The target is defensin-like protein 242 from Arabidopsis thaliana.

Target sequence: HEEPKVAPTEELMFAPSNQPRYCRSRQVFDGSCTDRGTPRTTCFLDFLGARSASEMPKNCDCTPQPNNKRLCECSVICTDCCVKN

Starting antibody Fv, numbered sequentially along each chain: VH: QVQLVQSGAEVKKPGASVKVSCKASGYTSDYFFANWMRQAPGQGLEWMGWITSYLIVAKYADKFQGRVTFTLDTSISTAYMELSRLRSDDTAVYYCARLNPFTSALGYWGQGTLVTVSS VL: DVVMTQSPLSLPVTLGQPASISCRSSQSLLNSNGNHLLHWYLQKPGQSPQLLIYKASNRASGVPDRFSGSGSGTDFTLKISRVEAEDVGVYYCMQMLKFDSTFGQGTKLEIK

Here is the predicted structure of the unmutated complex.
Amino acid sequence: HEEPKVAPTEELMFAPSNQPRYCRSRQVFDGSCTDRGTPRTTCFLDFLGARSASEMPKNCDCTPQPNNKRLCECSVICTDCCVKN
Amino acid sequence: QVQLVQSGAEVKKPGASVKVSCKASGYTSDYFFANWMRQAPGQGLEWMGWITSYLIVAKYADKFQGRVTFTLDTSISTAYMELSRLRSDDTAVYYCARLNPFTSALGYWGQGTLVTVSS
Amino acid sequence: DVVMTQSPLSLPVTLGQPASISCRSSQSLLNSNGNHLLHWYLQKPGQSPQLLIYKASNRASGVPDRFSGSGSGTDFTLKISRVEAEDVGVYYCMQMLKFDSTFGQGTKLEIK
């Protein structure tokens, strides 16, 4: 009676292809882009330490800044993951 | 369909080491955080740290720094936790868990591994 | 370290009645994206913990709607509108804001 057995569309809505949304995020830190290894590693560790590992930061870029600072920019999981605007 | 299967229970003497494995299946991303927790009999959950497959970085809770090591074998989707210089108060169930990127929380947990340290 | 304090630690509840568990953190759990990185878990007797509520107020998949989470900043609450026998276990709050995560002490819910 209430058998939605032929609802493959319903199964597809929960398929692994539904990926979390990533956004770029920027933050300035004290020091050089190579303080903790490569520029990518330095900024990755900055985001893990100063922000949250649960943001799953990745693909970090580092730009040297005046006054012994570095600008880190990483991809992080956004607050409106999987929601369309 | 993410499943985490941990290695079996261990009985150890004080001063020994133990290595617990945690194999994942159904996890489709190369990028993951494997977390480790423990729970002594009758006690609460205690976070031990995590290791990430991205750049192979580990973070250990201060209490365990110097005694615990996390490693990964990404070719078999397996995380390892090794605790050294065991004491009787290390007797606990040890859990692995993985971060779920959709919730930002530990959504996938292993079944637990009992480690008993007795003289 | 972020200290997480739960109350009560023991919660006897009459079947069918509401239950409420408090969790307080030593610092704000609000991240830069506007999310509170505070999660609730239930560990039923003999089982691994299971996620109930993520980011303070969102129910995990498969969790009945009698469970709800609320709060902001440092004060968070888990509510069960009508306690059922299957709700017995220990409830934990957990913060994941800093790379050093911490659990609350746990609240043991029992049917009296």
């Amino acid at each position: 009676h209430e058998e939605p057995k032929v609802a493959p569309t319903e199964e597809l809505m929960f398929a692994p292809s539904n990926q979390p949304r990533y956004c770029r995020s920027r933050q300035v830190f004290d020091g050089s882009c190579t303080d903790r290894g490569t520029p990518r590693t330095t900024c990755f560790l900055d985001f893990l330490g100063a922000r949250s590992a649960s943001e799953m930061p990745k693909n970090c870029d580092c730009t040297p800044q005046p006054n012994n600072k570095r600008l880190c920019e990483c991809s992080v999981i956004c607050t409106d993951c999987c929601v369309k605007n | 369909q993410v499943q985490l299967v941990q290695s079996g229970a261990e009985v150890k003497k004080p001063g020994a080491s133990v290595k617990v494995s945690c194999k994942a299946s159904g996890y489709t991303s190369d990028y993951f955080f494997a977390n480790w927790m423990r729970q002594a009999p009758g006690q609460g959950l205690e976070w031990m740290g995590w290791i990430t497959s991205y750049l192979i970085v580990a973070k250990y809770a201060d209490k365990f720094q110097g005694r615990v090591t996390f490693t990964l074998d990404t070719s078999i989707s397996t995380a390892y936790m090794e605790l050294s210089r065991l004491r009787s108060d290390d007797t606990a169930v040890y859990y692995c868990a993985r971060l779920n990127p959709f919730t930002s929380a530990l959504g996938y947990w292993g079944q637990g591994t009992l480690v008993t340290v007795s003289s | 370290d972020v200290v997480m304090t739960q109350s009560p630690l023991s919660l006897p509840v009459t079947l069918g009645q509401p239950a409420s568990i408090s969790c307080r953190s030593s610092q704000s759990l609000l991240n830069s994206n506007g999310n509170h990185l505070l999660h609730w878990y239930l560990q039923k007797p003999g089982q691994s913990p299971q996620l109930l509520i993520y980011k303070a107020s969102n129910r995990a998949s498969g969790v009945p709607d009698r469970f709800s989470g609320s709060g902001s900043g440092t004060d968070f609450t888990l509510k069960i509108s009508r306690v059922e026998a299957e709700d017995v276990g220990v409830y934990y709050c957990m913060q994941m804001l800093k790379f050093d995560s911490t659990f609350g002490q746990g609240t043991k819910l029992e049917i009296k």

All structures and effects described here are inferred from computational predictions, not measured.

## Variant 1: light-chain S32E+L97Y

In the starting design, our first reference, light-chain S32 hydrogen-bonds to target R51, and light-chain L97 grazes target R51 and S52. S32E+L97Y is expected to leave affinity intact, so the reference stays.

The glutamate rests against target R51 without forming a salt bridge, while the tyrosine bonds to target S52 through its backbone. One hydrogen bond may simply replace another.

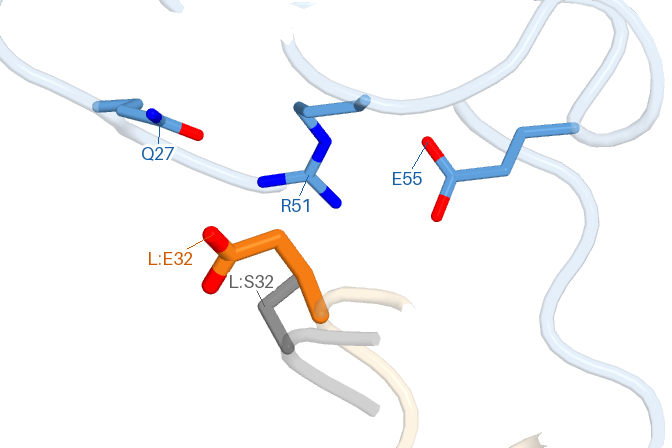
Light-chain S32E beside target Q27, R51 and E55, with the old side chain gray, the new one orange and target residues blue. Dashes in these pictures mark polar contacts in a single prediction; the text goes by what most predictions agree on, which may be fewer bonds.

## Variant 2: light-chain S101A

Light-chain S101 makes no lasting contact with the target. The S101A change does not alter predicted affinity and is set aside. Alanine makes none either, suggesting that the hydroxyl matters little to the interface.

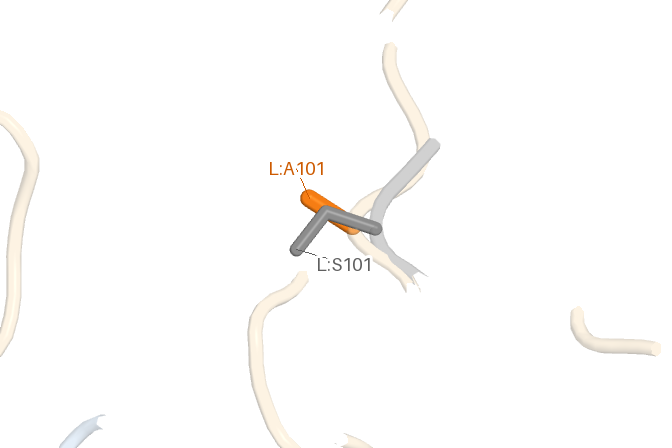
Light-chain S101A, with no target residue near enough to show.

## Variant 3: light-chain G34S+M96Y

Light-chain G34 has no stable target partner, while the backbone of light-chain M96 hydrogen-bonds to target S52. The G34S+M96Y variant is predicted to bind about equally well and is not kept.

The serine stays unengaged and the tyrosine preserves the bond, plausibly because a backbone contact needs no particular side chain.

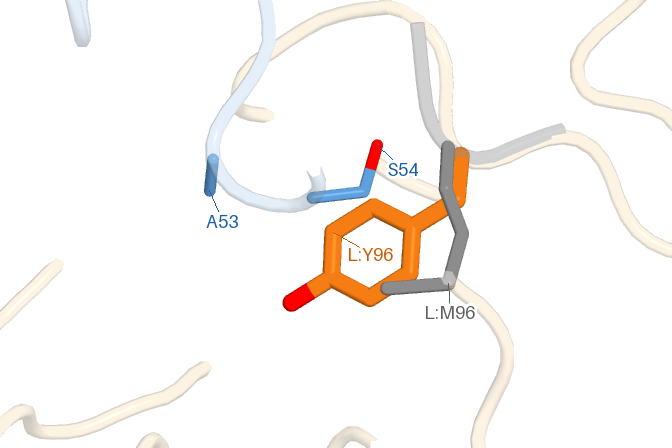
Light-chain M96Y near target A53 and S54.

## Variant 4: heavy-chain F33V + light-chain K98D

Heavy-chain F33 lies against target L48, A53 and M56, whereas light-chain K98 has no consistent contact. Against the reference, predicted binding is weaker, and the pair is dropped.

Valine reaches only target M56, and aspartate finds no partner. Removing a large ring from this hydrophobic patch is a likely cost, although the charge reversal could also contribute.

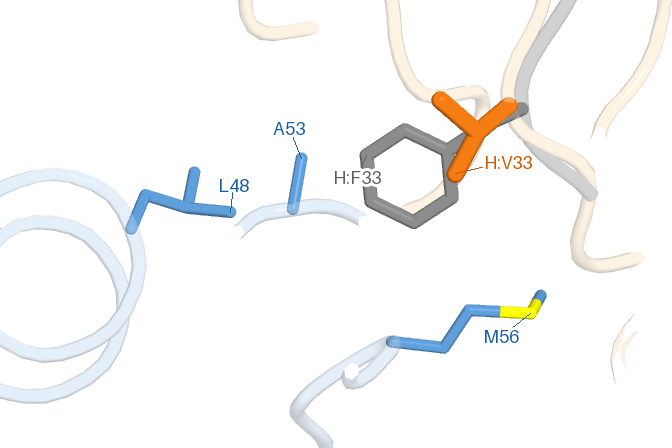
Heavy-chain F33V with target L48, A53 and M56.

## Variant 5: light-chain K98R

Here the same unengaged lysine becomes arginine. Our model suggests that K98R does not affect recognition of the target, so the reference stands.

Arginine hydrogen-bonds to the backbone of target A50, and its own backbone pairs with that of target A53. Meanwhile, heavy-chain F33 loses touch with target A53, which may offset the gain.

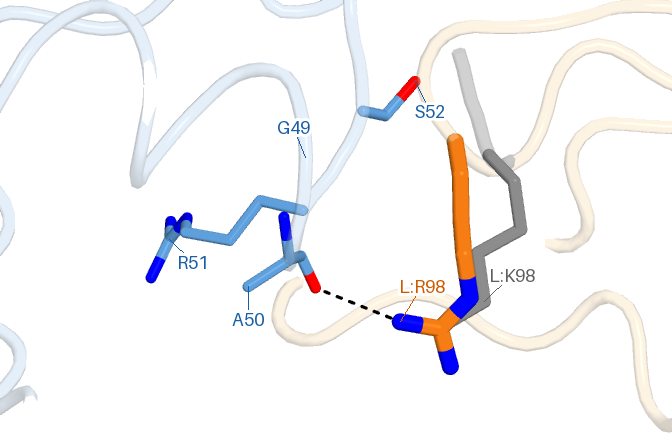
Light-chain K98R beside target G49, A50, R51 and S52.

## Variant 6: light-chain F99I

Light-chain F99 rests on target L48 and G49, both in a helix. Set against the reference, the F99I variant is modelled as an equivalent binder and is not adopted.

Isoleucine only brushes those residues. New contacts from heavy-chain Q1 and G26 to target M13 and A15 might compensate for the looser fit.

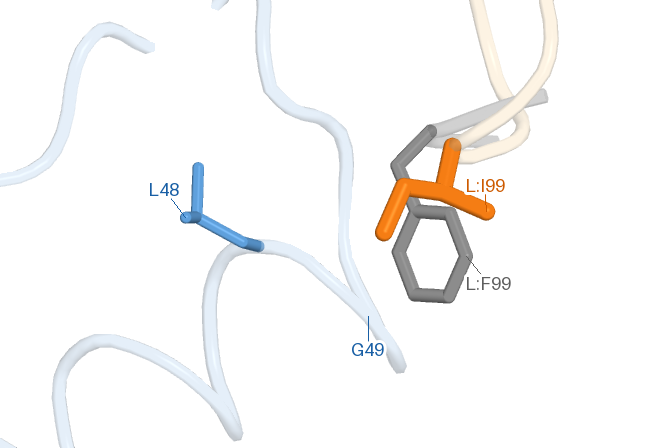
Light-chain F99I with target L48 and G49.

## Variant 7: light-chain M96S

Light-chain M96, whose backbone bonds to target S52, now becomes a small polar residue. M96S is expected to preserve affinity, and the reference is unchanged.

The bond survives with serine as it does with tyrosine, so this position appears to work mainly through its backbone.

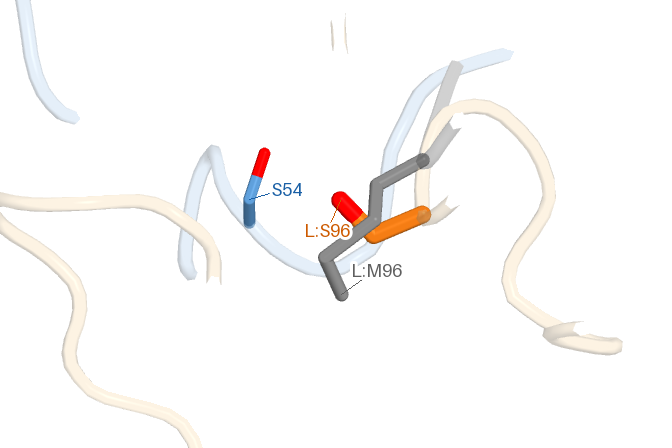
Light-chain M96S near target S54.

## Variant 8: heavy-chain V57F+F102I

Heavy-chain V57 contacts target F44 and L45, and heavy-chain F102 covers target N18, Q19 and P20. The double change makes no clear difference to predicted affinity and is left behind.

The new phenylalanine adds target L48, while the isoleucine switches to target T9 through M13 and T79. Heavy-chain F33 loses target L48, so the packing seems redistributed more than strengthened.

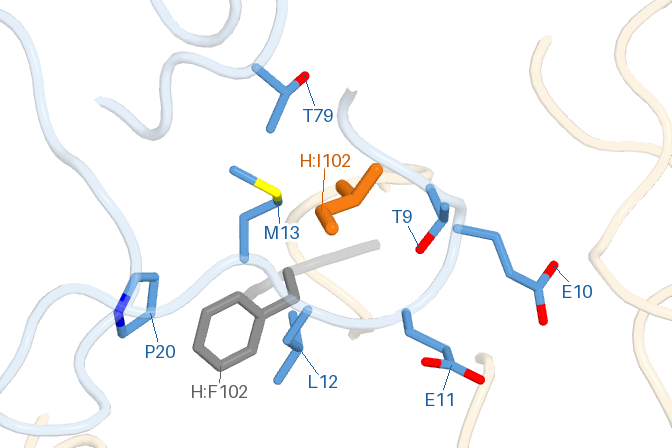
Heavy-chain F102I with target T9 through M13, P20 and T79.

## Variant 9: heavy-chain L55Y + light-chain L97D

Heavy-chain L55 leans on target F44, and light-chain L97 skims target R51 and S52. This variant is predicted to bind slightly worse and is dropped.

Tyrosine also reaches target R40, while aspartate remains peripheral. However, heavy-chain F33 loses target L48 and M56, and heavy-chain Y31 loses its bond to target M56. These losses may outweigh the added contact, though neither substitution can be singled out.

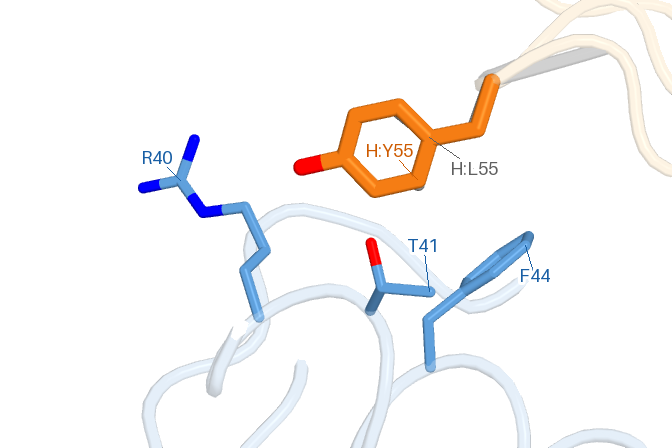
Heavy-chain L55Y near target R40, T41 and F44, with the old binder overlaid on the new pose.

## Variant 10: light-chain F99W

We return to light-chain F99, which sits on target L48 and G49. Against the reference, F99W gives stronger predicted binding and becomes the new reference.

Tryptophan keeps both partners, and heavy-chain P101 gains contact with target M56. Glycine leaves the helix surface exposed, and the broad indole ring probably covers it better than either phenylalanine or isoleucine.

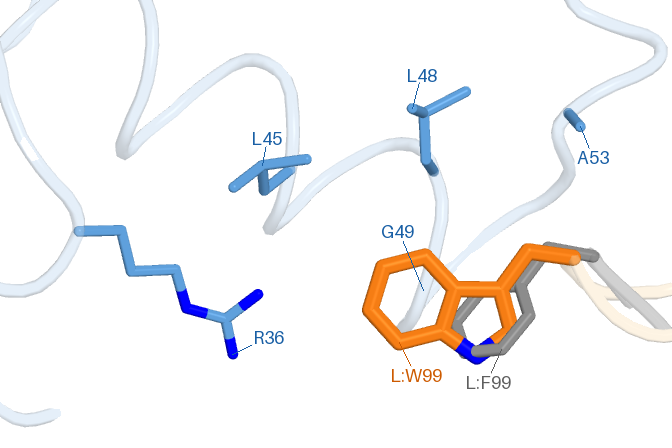
Light-chain F99W with target R36, L45, L48, G49 and A53.

## Variant 11: heavy-chain V57I

Heavy-chain V57 still touches target F44 and L45. Our model suggests that V57I leaves recognition unchanged, so valine stays.

Isoleucine meets the same two residues. Together with variant 8, this suggests that extra hydrophobic bulk here is tolerated but brings little.

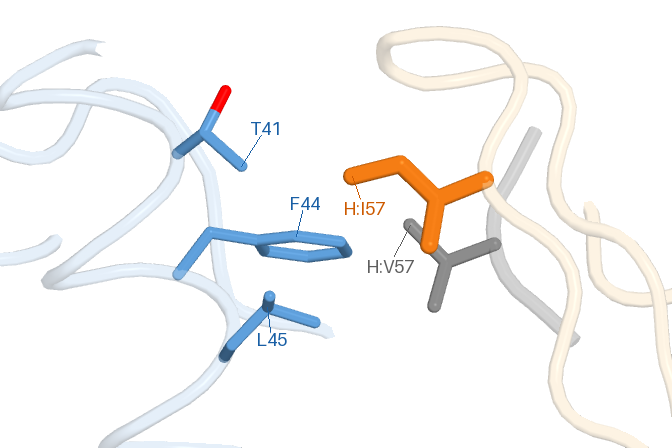
Heavy-chain V57I beside target T41, F44 and L45.

## Variant 12: heavy-chain T28P

Heavy-chain T28, in CDR-H1, has no persistent target contact. Compared with the reference, the T28P variant is a stronger predicted binder and is carried forward.

Proline only grazes target F14 and Q19, so its contacts do not explain the gain. Its ring restricts the backbone and might steady the loop carrying heavy-chain Y31 and F33.

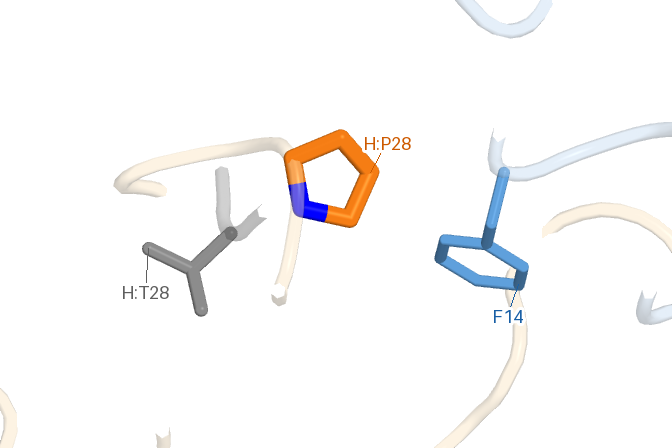
Heavy-chain T28P near target F14, with the old binder overlaid on the new pose.

## Variant 13: heavy-chain L99H

Heavy-chain L99, in CDR-H3, nestles against target S54 and M56. L99H is expected to leave affinity about the same and is not retained.

The more polar histidine makes only glancing contact with target A53, S54 and M56, suggesting that close packing at this position is not essential.

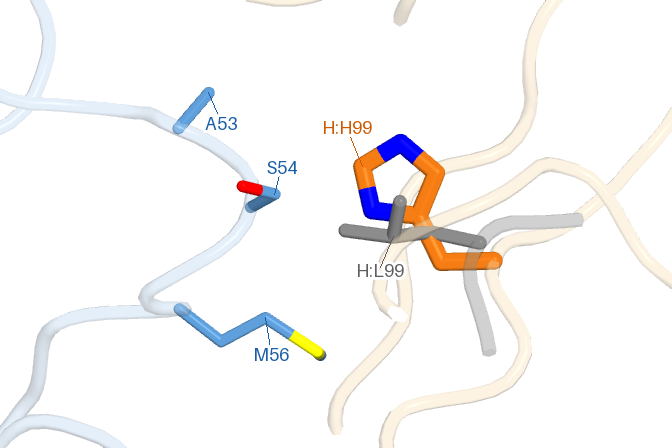
Heavy-chain L99H with target A53, S54 and M56.

## Variant 14: heavy-chain P28E+Y54E

Heavy-chain P28 brushes target F14 and Q19. Heavy-chain Y54 lies against target F44 and K58 and bonds to the backbone of target N59. The P28E+Y54E change decreases predicted affinity and is rejected.

Heavy-chain E28 hydrogen-bonds to target S17 and Q19, while heavy-chain E54 keeps the tyrosine's partners and adds a salt bridge to target R40. Yet the binding pose moves, and heavy-chain F33 loses target L48 and M56. The new polar bonds apparently cannot repay the disturbed packing, and either substitution could be responsible.

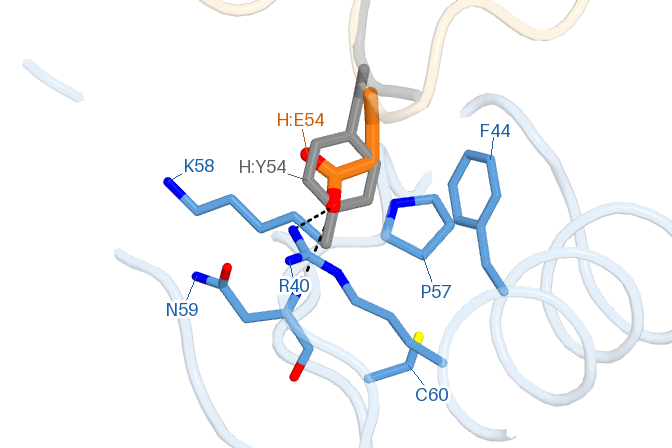
Heavy-chain Y54E with target R40, F44 and P57 through C60.

## Variant 15: light-chain L37Y+K98R

Light-chain L37 scarcely reaches target S52 and S54. In this reference, light-chain K98 touches target G49 and shares a backbone hydrogen bond with target A53. The L37Y+K98R variant is predicted to bind better and becomes the reference.

Tyrosine settles against target S54. Arginine keeps the bond to target A53, rests on target A50, and bonds to the backbone of target A50 and R51. Its guanidinium group plausibly suits carbonyls exposed near a helix end. Since K98R alone is neutral in an earlier background and L37Y is never isolated, the credit belongs to the pair.

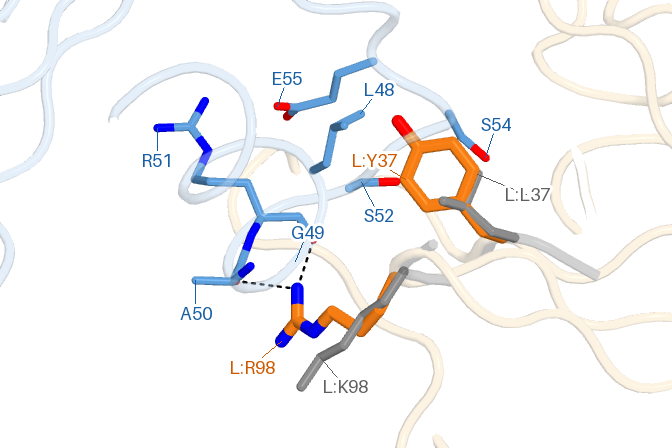
Light-chain L37Y+K98R with target L48 through S52, S54 and E55.

## Variant 16: light-chain R98K+W99F

These substitutions restore two starting residues. Light-chain R98 bonds to the target backbone at A50, R51 and A53, and light-chain W99 covers target L48 and G49. Against the reference, modelled binding is weaker, so arginine and tryptophan stay.

Lysine makes only faint contacts, while phenylalanine meets the same partners with a smaller ring. The result agrees with variant 10, though the lost hydrogen bonds may also matter.

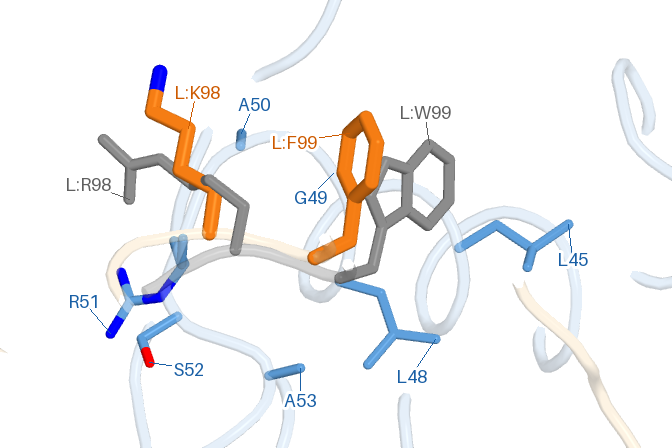
Light-chain R98K+W99F with target L45 and L48 through A53.

## What the predictions favor

The best design is variant 15, which carries heavy-chain T28P and light-chain L37Y+K98R+F99W. It is predicted to bind far better than the starting design, with moderate confidence in the modelled interface.

Final sequence: VH: QVQLVQSGAEVKKPGASVKVSCKASGYPSDYFFANWMRQAPGQGLEWMGWITSYLIVAKYADKFQGRVTFTLDTSISTAYMELSRLRSDDTAVYYCARLNPFTSALGYWGQGTLVTVSS VL: DVVMTQSPLSLPVTLGQPASISCRSSQSLLNSNGNHYLHWYLQKPGQSPQLLIYKASNRASGVPDRFSGSGSGTDFTLKISRVEAEDVGVYYCMQMLRWDSTFGQGTKLEIK

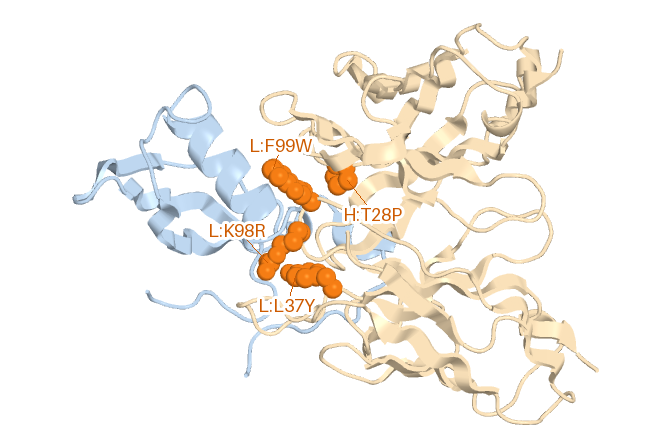
The final complex, with the target pale blue, the binder pale orange and side chains that differ from the start as orange spheres.

The predictions favor aromatic cover over the target's helical surface and adjoining loop. Heavy-chain F33 and W50 and light-chain W99 surround target L48, heavy-chain Y54 meets target F44 and K58, and heavy-chain Y31 holds target M56 through K58. Tryptophan is the preferred residue of those tried at light-chain 99. Proline is favored at heavy-chain 28, perhaps for loop shape, as is the pairing of light-chain Y37 against target S54 with light-chain R98 bonded to the target backbone.

Light-chain 96 and 101 and heavy-chain 57 and 99 accept the alternatives tried without predicted benefit. The changes to avoid are those that strip heavy-chain 33 of its hydrophobic contacts, even when they add polar bonds elsewhere, and the joint reversal of light-chain R98 and W99. No variant that adds an acidic residue improves predicted binding, despite nearby target arginines, although each of those substitutions comes paired with another.